Fitting an antibody Fv to thiamine kinase

The target, thiamine kinase from Enterobacteriaceae: MLGDGDIALELAAVWVEDERQRRQLANAYAARARIDARLLWRQIRLWQPWVIMLKAGWFEYRWRQTGEQQFIRLADETWRQLR

The starting antibody: VH: QVQLQESGPGLVKPSETLSLTCTVSGGSINNADDSWGWIRQPPGKGLEWIGSIYSNGAAVYNPSLKSRVTISVDTSKNQFSLKMNSMTAADTAVYYCARLGFVVVLGSRLTLSILVDYWGQGTLVTVSS VL: QSALTQPPSVSGAPGQRVAISCTGSSADIEGGDSVHWYQQLPRTAPKLLIYGNNKRPSGVPDRFSGSQSGTSASLVITGLQPEDEADYFCQSHPLKDNIHVFGTGTKVTVL

Predicted complex (target, then binder):
Amino acid sequence: MLGDGDIALELAAVWVEDERQRRQLANAYAARARIDARLLWRQIRLWQPWVIMLKAGWFEYRWRQTGEQQFIRLADETWRQLR
Amino acid sequence: QVQLQESGPGLVKPSETLSLTCTVSGGSINNADDSWGWIRQPPGKGLEWIGSIYSNGAAVYNPSLKSRVTISVDTSKNQFSLKMNSMTAADTAVYYCARLGFVVVLGSRLTLSILVDYWGQGTLVTVSS
Amino acid sequence: QSALTQPPSVSGAPGQRVAISCTGSSADIEGGDSVHWYQQLPRTAPKLLIYGNNKRPSGVPDRFSGSQSGTSASLVITGLQPEDEADYFCQSHPLKDNIHVFGTGTKVTVL
């Protein structure tokens, strides 16, 4: 990510209790900004595979730092979410 | 809405083993993204992370407690548990079960972090003869 | 296990500003993930207040803000309210040890 925030990425990254809350936040933003809520939500969903890849990379990084086999197993399971 | 509930005895004799169970409702423990942890708080004191476990059984422990702690998960019951051996008076504390999750942090650069996003209500465990 | 250092207590009158420091080693703060903050109201479990140094979850009032610089992080409450009286804890995740380290806790008293 370079520079300023892409609003779709910011909304994809924000912590939420569940995905319904993320959709509610996206709808509220779209209403205030007078933009297409369905298009915004689609853009948010396009970022989600990237978040999964970052998590898998994080587990791989921990494995490199510690040598602990549980982290490479967690990375593999996280990669499977992309399938 | 995920909810966590601790269960187990509130009194443990010195040198004996503490056994606690956390029951998860409103969501599935069988989720590759989250880990499930135990955190304790001695009365009037701060918080100490004990350890965490993923649904596949991968566990990470606080190095200062690792020799006497075992955390396990039972995905079929939507539960995870804590066993802590050789309890002493210093182990008297409120014990919380918790969910730990990933967040993406947007700042000067993109990073990941792990936080505690849900806490159980806590159960007081007293170690006394 | 090391803990992050926080002042034991801070106090302020309603409407005032209070700040809570959270200080650790370079390994604990600069070498770890972002700093997160938790609010523990009396006789309750902690709850997430600030994540990623300065991000507010939905429902957290904007009078709460956070920052991190060097080996220190800070939580600031502006416009202090009676309901803000609670214990506040910081937390980091040092990369080297792959552990979660909490601060010693700060009691905020509203006068």

The site is mostly helical. Target Leu9, Ala13, Leu54, Trp58, Phe59 and Leu74 offer nonpolar surface, Lys55 and Arg62 carry positive charge, and a loop presents Trp15 and Glu17. Antibody residues are always marked heavy or light and are numbered sequentially along each chain; unmarked residues belong to the target. All structures and outcomes here are computed predictions, with no experiment behind them.

1. Q: What does heavy Arg109→Gly + light Asn98→Asp do to the starting design? A: The modelled interface improves, and both mutations are kept. Light Asn98 rests against Arg62; the similarly shaped but negative aspartate forms a salt bridge with it and also meets Trp58, although light His93 loses its contacts with both. Charge pairing is a plausible cause, but heavy position 109 could contribute indirectly despite making no lasting contact.

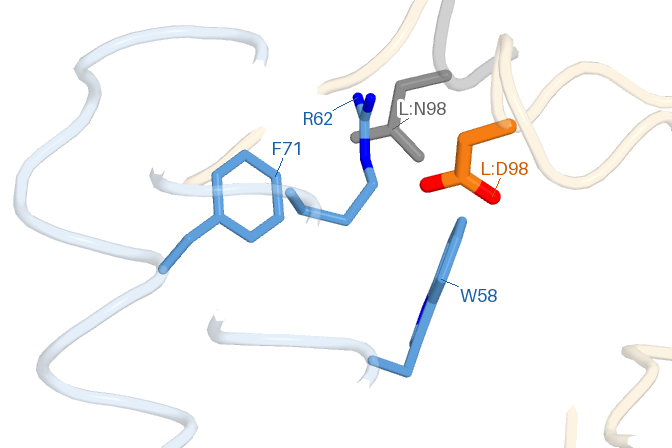
Light Asn98→Asp, with the old side chain gray, the new one orange, and target Trp58, Arg62 and Phe71 blue. In every panel, a dashed line is a polar contact in that particular model; the text follows the consensus of the predictions, so the two can differ.

2. Q: How does heavy Asn56→Asp + heavy Leu115→Tyr + light Ser58→Thr compare with the best design so far? A: It ranks worse and is dropped. Heavy Asp56 trades a hydrogen bond to the Gln70 backbone for a salt bridge with Arg73. The antibody shifts, heavy position 115 leaves Trp15 for Met1, and light Thr58 hydrogen-bonds to the Leu2 backbone. The new polar contacts apparently fail to repay the losses.

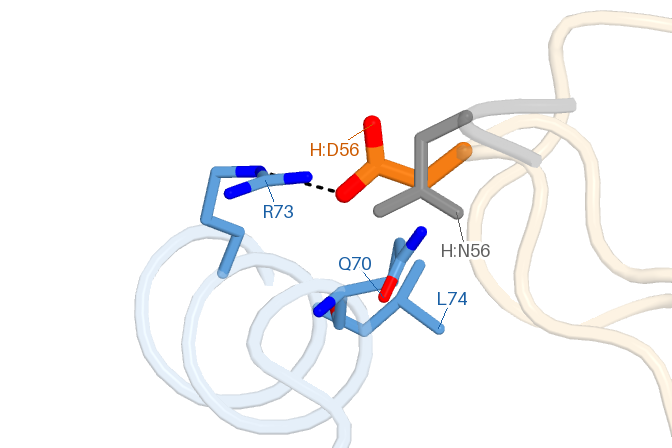
Heavy Asn56→Asp near target Gln70, Arg73 and Leu74, with the old binder overlaid on the new pose.

3. Q: What follows from heavy Ala58→Tyr + heavy Val104→Glu? A: The mutant ranks far worse and is discarded. Beforehand, heavy Ala58 sits against Phe71 and heavy Val104 against Ala13 and Val51. Crowding by a large ring or burial of a charge could be responsible, but the mutant cannot be placed reliably, so its contacts are unknown.

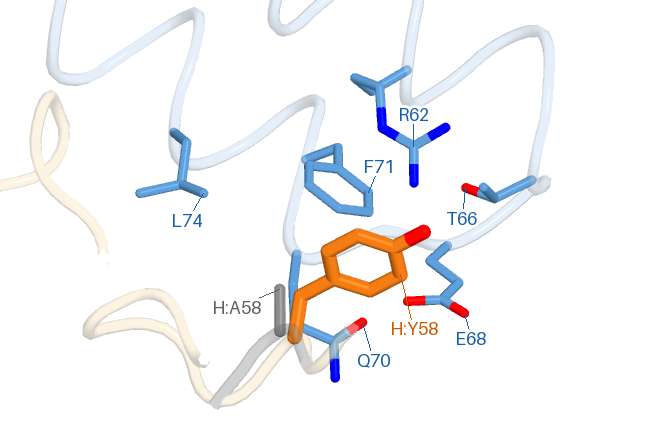
Heavy Ala58→Tyr overlaid on the earlier pose, near target Gln70, Phe71 and Leu74.

4. Q: How does heavy Asp33→Gln + heavy Asp117→Met fare? A: It ranks about the same and is not adopted. In CDR-H1, glutamine replaces the salt bridge to Lys55 with a hydrogen bond, still bonds to Gln81, and reaches Trp15 in a shifted pose. Heavy position 117 lets go of Trp15. Gains and losses may roughly cancel.

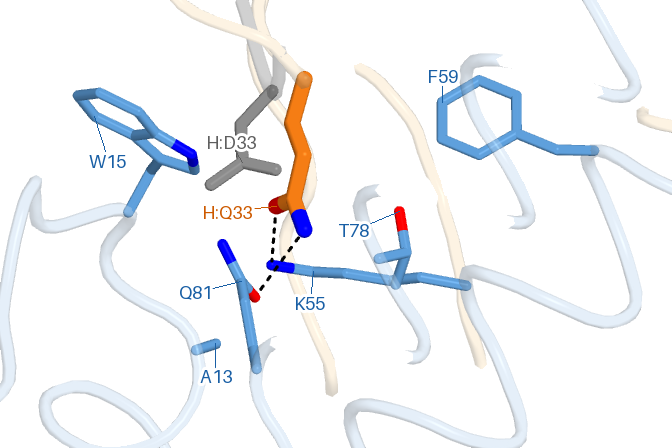
Heavy Asp33→Gln near target Trp15, Lys55 and Gln81, with the old binder overlaid on the new pose.

5. Q: What about heavy Val104→Ser + heavy Leu115→Thr, both in CDR-H3? A: Predicted binding is essentially unchanged, and neither is kept. The smaller serine retains Ala13 but loses Val51, while threonine gives up the leucine's contact with Trp15. Small, uncharged polar groups seem tolerable here.

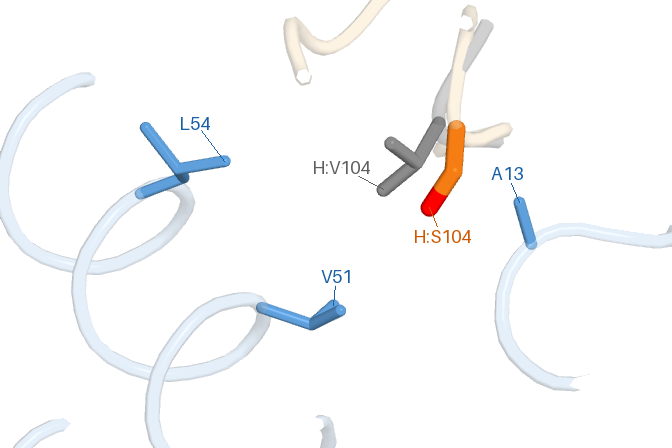
Heavy Val104→Ser beside target Ala13, Val51 and Leu54.

6. Q: Where does heavy Leu106→Val + heavy Asp117→Tyr rank? A: About level with the best design so far, which stays. Heavy Leu106 spans Leu9, Glu10 and Ala13, whereas the shorter valine only grazes Leu9. Heavy position 117 moves from Trp15 to Met1. The altered pose brings heavy Asn31 and heavy Asp33 onto Trp15, perhaps compensating.

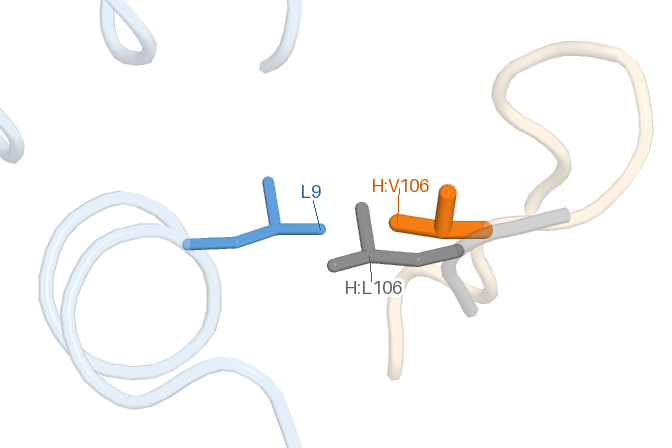
Heavy Leu106→Val near target Leu9, with the old binder overlaid on the new pose.

7. Q: What is the effect of heavy Asp33→Phe + heavy Asp117→His? A: The mutant underperforms in silico and is set aside. In a shifted pose, the phenylalanine lies against Trp15, Lys55, Thr78 and Gln81, while the histidine loses the aspartate's hold on Trp15. Unlike aspartate or glutamine, phenylalanine cannot hydrogen-bond to Lys55 or Gln81, which may explain part of the decline.

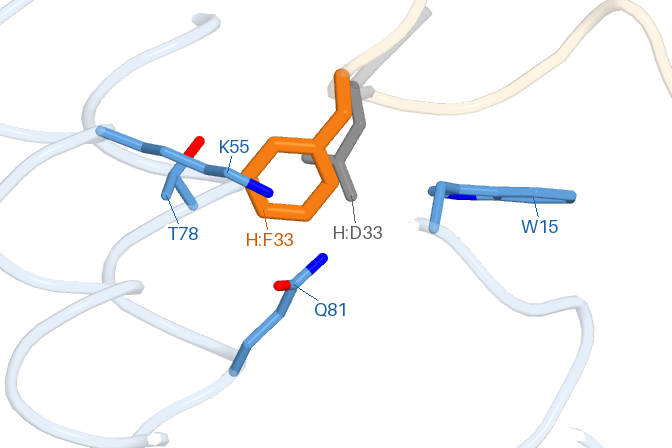
Heavy Asp33→Phe among target Trp15, Lys55, Thr78 and Gln81, with the old binder overlaid on the new pose.

8. Q: What happens with heavy Ala32→Ile + heavy Val60→Ser? A: The mutant is predicted to bind more tightly and becomes the best design so far. Heavy Ala32 in CDR-H1 reaches only Glu77; the larger isoleucine covers Leu74, Glu77, Thr78 and Gln81 along a helix face. In CDR-H2, serine turns a glancing contact with Arg62 into a hydrogen bond. Either or both could supply the gain.

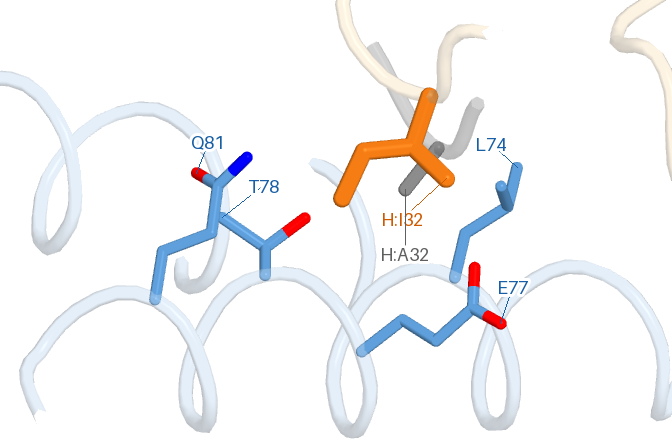
Heavy Ala32→Ile beside target Leu74, Glu77, Thr78 and Gln81.

9. Q: How does the interface respond to heavy Asn56→Phe + light His93→Thr? A: The modelled interface deteriorates sharply, and both are rejected. Heavy Phe56 leans on Arg73 and Leu74 but lacks the amide that bonded to the Gln70 backbone. Light position 93 swaps a faint contact with Trp58 for one with Arg62, and heavy Ile32 loses Leu74 and Thr78. Mutant 2 also sacrifices the Gln70 bond, suggesting that it matters.

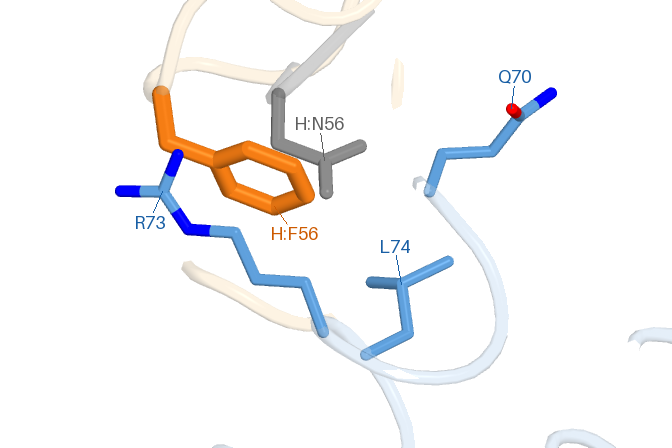
Heavy Asn56→Phe beside target Gln70, Arg73 and Leu74.

10. Q: What comes of heavy Gly101→Ala + heavy Leu106→Arg? A: The pair is inferior by the score and is not kept. Arginine forms a salt bridge with Glu10 in place of the leucine's packing across Leu9, Glu10 and Ala13, while heavy Ala101 just brushes Trp15. An ion pair may be a poor exchange for that nonpolar cover.

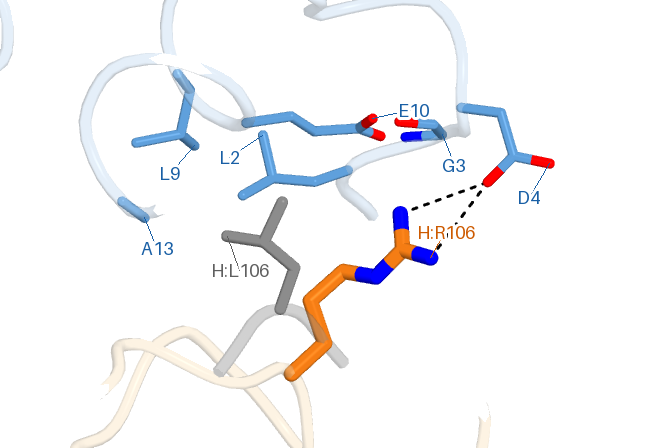
Heavy Leu106→Arg near target Leu2, Leu9, Glu10 and Ala13.

11. Q: How does heavy Phe102→Leu + heavy Tyr118→Phe perform? A: It is predicted to bind more weakly and is dropped. Both CDR-H3 positions keep their partners: Lys55, Trp58 and Phe59 for the first, Glu17 for the second. The contacts thus offer little explanation, though a ring may fit the target's aromatic pair more closely than leucine does.

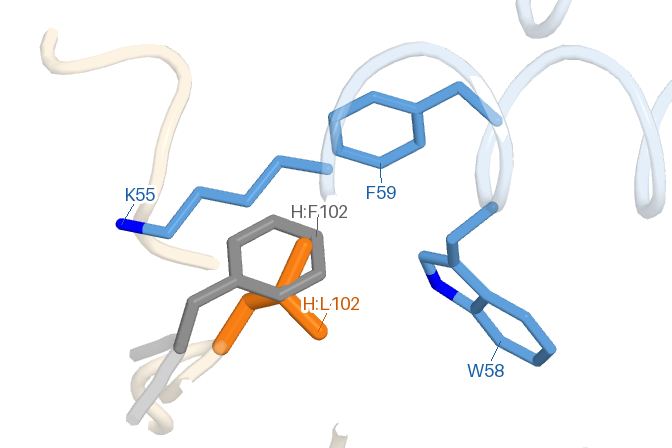
Heavy Phe102→Leu beside target Lys55, Trp58 and Phe59.

12. Q: What does heavy Asp34→Phe + heavy Asp117→Ala do? A: The ranking hardly moves, so the best design so far stands. Heavy Phe34 reaches Trp15 from a previously idle CDR-H1 position, but heavy position 117 loses its packing and hydrogen bond with that tryptophan. One change may offset the other.

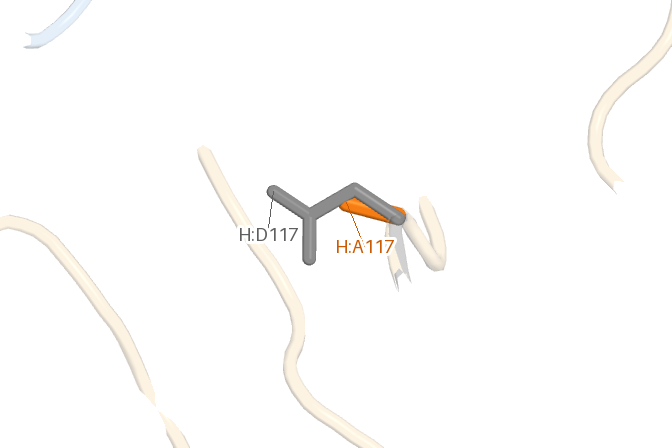
Heavy Asp117→Ala, with the old binder overlaid on the new pose and no target residue near enough to draw.

13. Q: Where does heavy Leu112→Pro + heavy Tyr118→Arg + light Leu95→Ile land? A: It ranks worse, and none is retained. Heavy position 112 releases Leu54 and Lys55, and heavy position 118 releases Glu17. Light Ile95 still touches Trp58 but without the backbone hydrogen bond. The pose moves, possibly because proline constrains CDR-H3, though the effects cannot be separated.

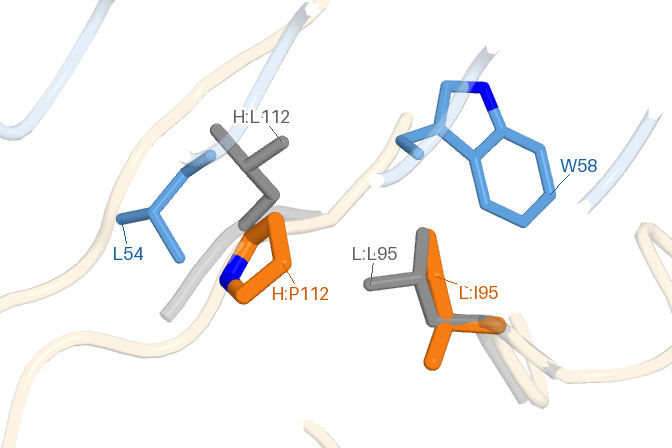
Light Leu95→Ile + heavy Leu112→Pro near target Leu54 and Trp58, with the old binder overlaid on the new pose.

14. Q: What results from heavy Asp34→Phe + heavy Gly101→Ala + light Ile99→Val? A: This mutant outperforms the best design so far in silico, and all three carry forward. Heavy Phe34 and heavy Ala101 both gain packing against Trp15, and heavy Arg99 gains a salt bridge with Glu17. Light position 99 has no stable contact before or after. Enclosing the indole ring in nonpolar groups probably helps. Each heavy mutation appears without a gain in mutant 10 or 12, so its companions seem to matter.

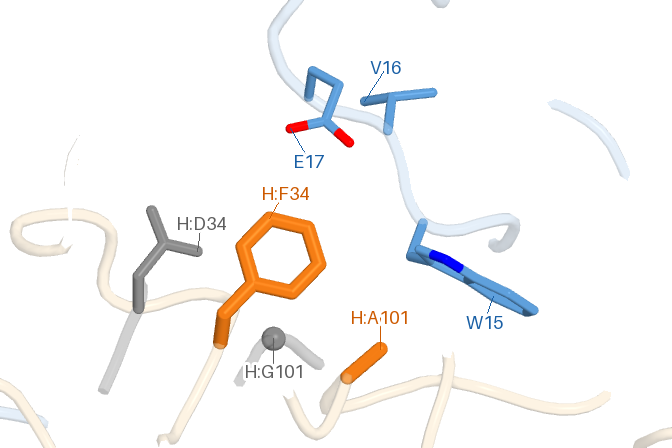
Heavy Asp34→Phe + heavy Gly101→Ala beside target Trp15, Val16 and Glu17.

15. Q: How does heavy Asp33→Gln + heavy Phe34→Ile + heavy Asp117→Gln compare? A: It underperforms in silico and is discarded. Heavy Gln33 exchanges the salt bridge for hydrogen bonds to Lys55, Thr78 and Gln81, and touches Trp15. However, heavy positions 34, 101 and 117 all lose Trp15, and the Glu17 salt bridge breaks. Disturbing the grip on this loop is the likely cost.

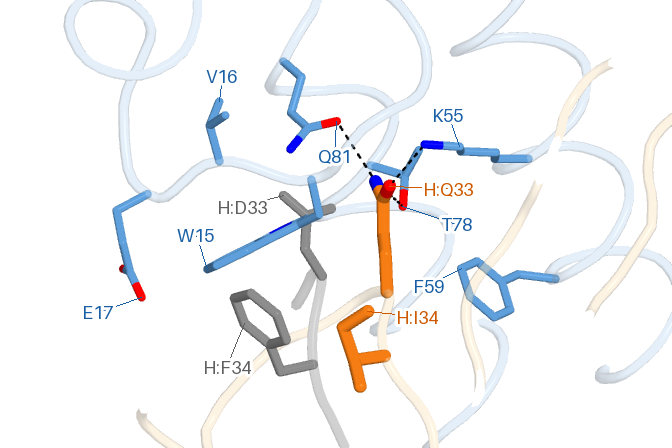
Heavy Asp33→Gln + heavy Phe34→Ile near target Trp15, Lys55, Thr78 and Gln81.

16. Q: And heavy Asp117→Ala + light Asp97→Ser? A: Weaker binding is predicted, so neither stays. Alanine still touches Trp15 but cannot hydrogen-bond to it, and heavy Phe34 and heavy Ala101 slip off that residue. Light Ser97 loses marginal contacts with Arg62 and Gln65. Looser packing around Trp15 or less negative charge near Arg62 could be responsible.

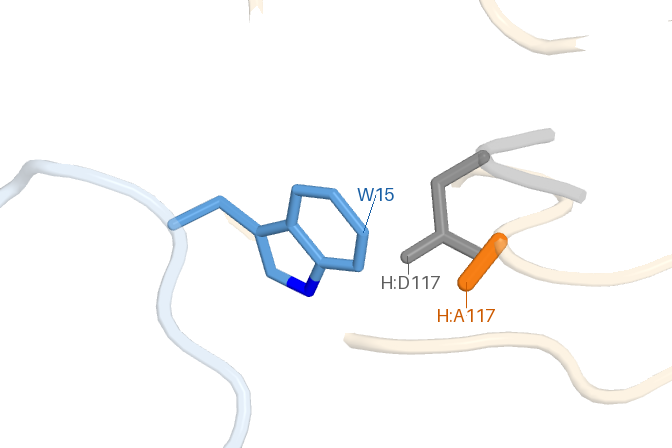
Heavy Asp117→Ala beside target Trp15.

17. Q: What happens with heavy Ile114→Val + heavy Leu115→Asn? A: The modelled interface deteriorates, and the pair is dropped. The shorter valine no longer reaches Trp58, and the polar asparagine leaves Trp15. Since mutant 5 tolerates losing that same Trp15 contact, the wider disruption may matter more: heavy Ala101 and heavy Val103 also lose Trp15, and heavy Arg99 loses its salt bridge to Glu17.

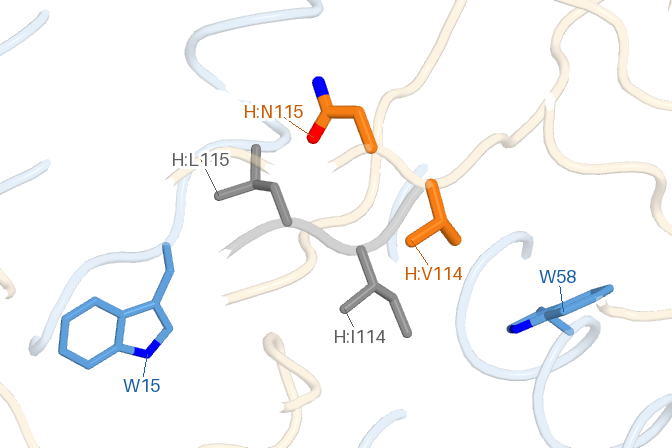
Heavy Ile114→Val + heavy Leu115→Asn near target Trp15 and Trp58.

18. Q: How does heavy Ile114→Met + heavy Asp117→Ala fare? A: It is comparable by the score and is not adopted. Methionine gives up Trp58, while alanine stays against Trp15 without the hydrogen bond. Neither lost contact appears essential, although a new hydrogen bond from light Tyr51 to Glu10 may compensate.

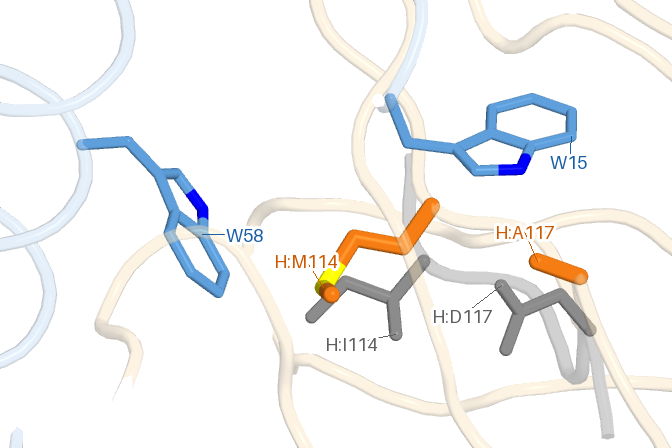
Heavy Ile114→Met + heavy Asp117→Ala near target Trp15 and Trp58.

The best design overall is mutant 14, which inherits the mutations of mutants 1 and 8. It ranks far better than the start, and its interface is predicted with confidence.

Its sequence: VH: QVQLQESGPGLVKPSETLSLTCTVSGGSINNIDFSWGWIRQPPGKGLEWIGSIYSNGAASYNPSLKSRVTISVDTSKNQFSLKMNSMTAADTAVYYCARLAFVVVLGSGLTLSILVDYWGQGTLVTVSS VL: QSALTQPPSVSGAPGQRVAISCTGSSADIEGGDSVHWYQQLPRTAPKLLIYGNNKRPSGVPDRFSGSQSGTSASLVITGLQPEDEADYFCQSHPLKDDVHVFGTGTKVTVL

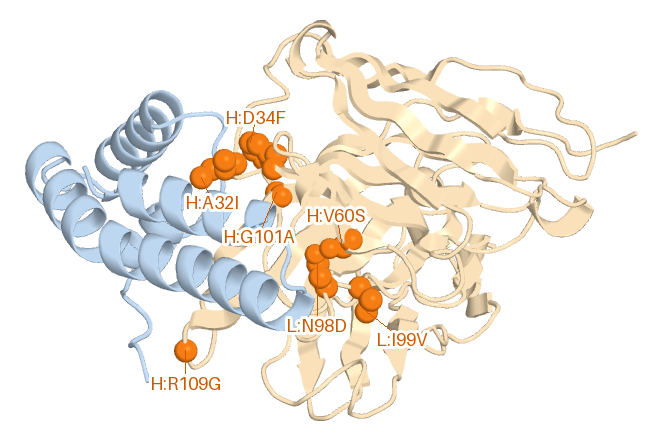
The final complex, with the target pale blue, the antibody pale orange, and side chains that differ from the start as orange spheres.

What does this target want from a binder? The predictions favor nonpolar cover for its tryptophans. Heavy Phe34, heavy Ala101, heavy Val103 and light Tyr51 help surround Trp15, with heavy Arg99 pairing with nearby Glu17. Trp58 meets the ring of heavy Phe102 and the aliphatic heavy Leu112 and light Leu95. A branched hydrophobic residue at heavy position 32 suits the helix face around Leu74 and Thr78.

They also favor specific polar partners: an acid at light position 98 and a hydroxyl at heavy position 60 for Arg62, an amide at heavy position 56 for the Gln70 backbone, and an acid or other hydrogen-bond acceptor at heavy position 33 for Lys55.

The predictions argue against replacing heavy Asn56, loosening the enclosure of Trp15, or introducing bulk at heavy position 58, charge at heavy positions 104 and 106, or proline at heavy position 112. Because every mutant combines mutations, each of these preferences remains an inference.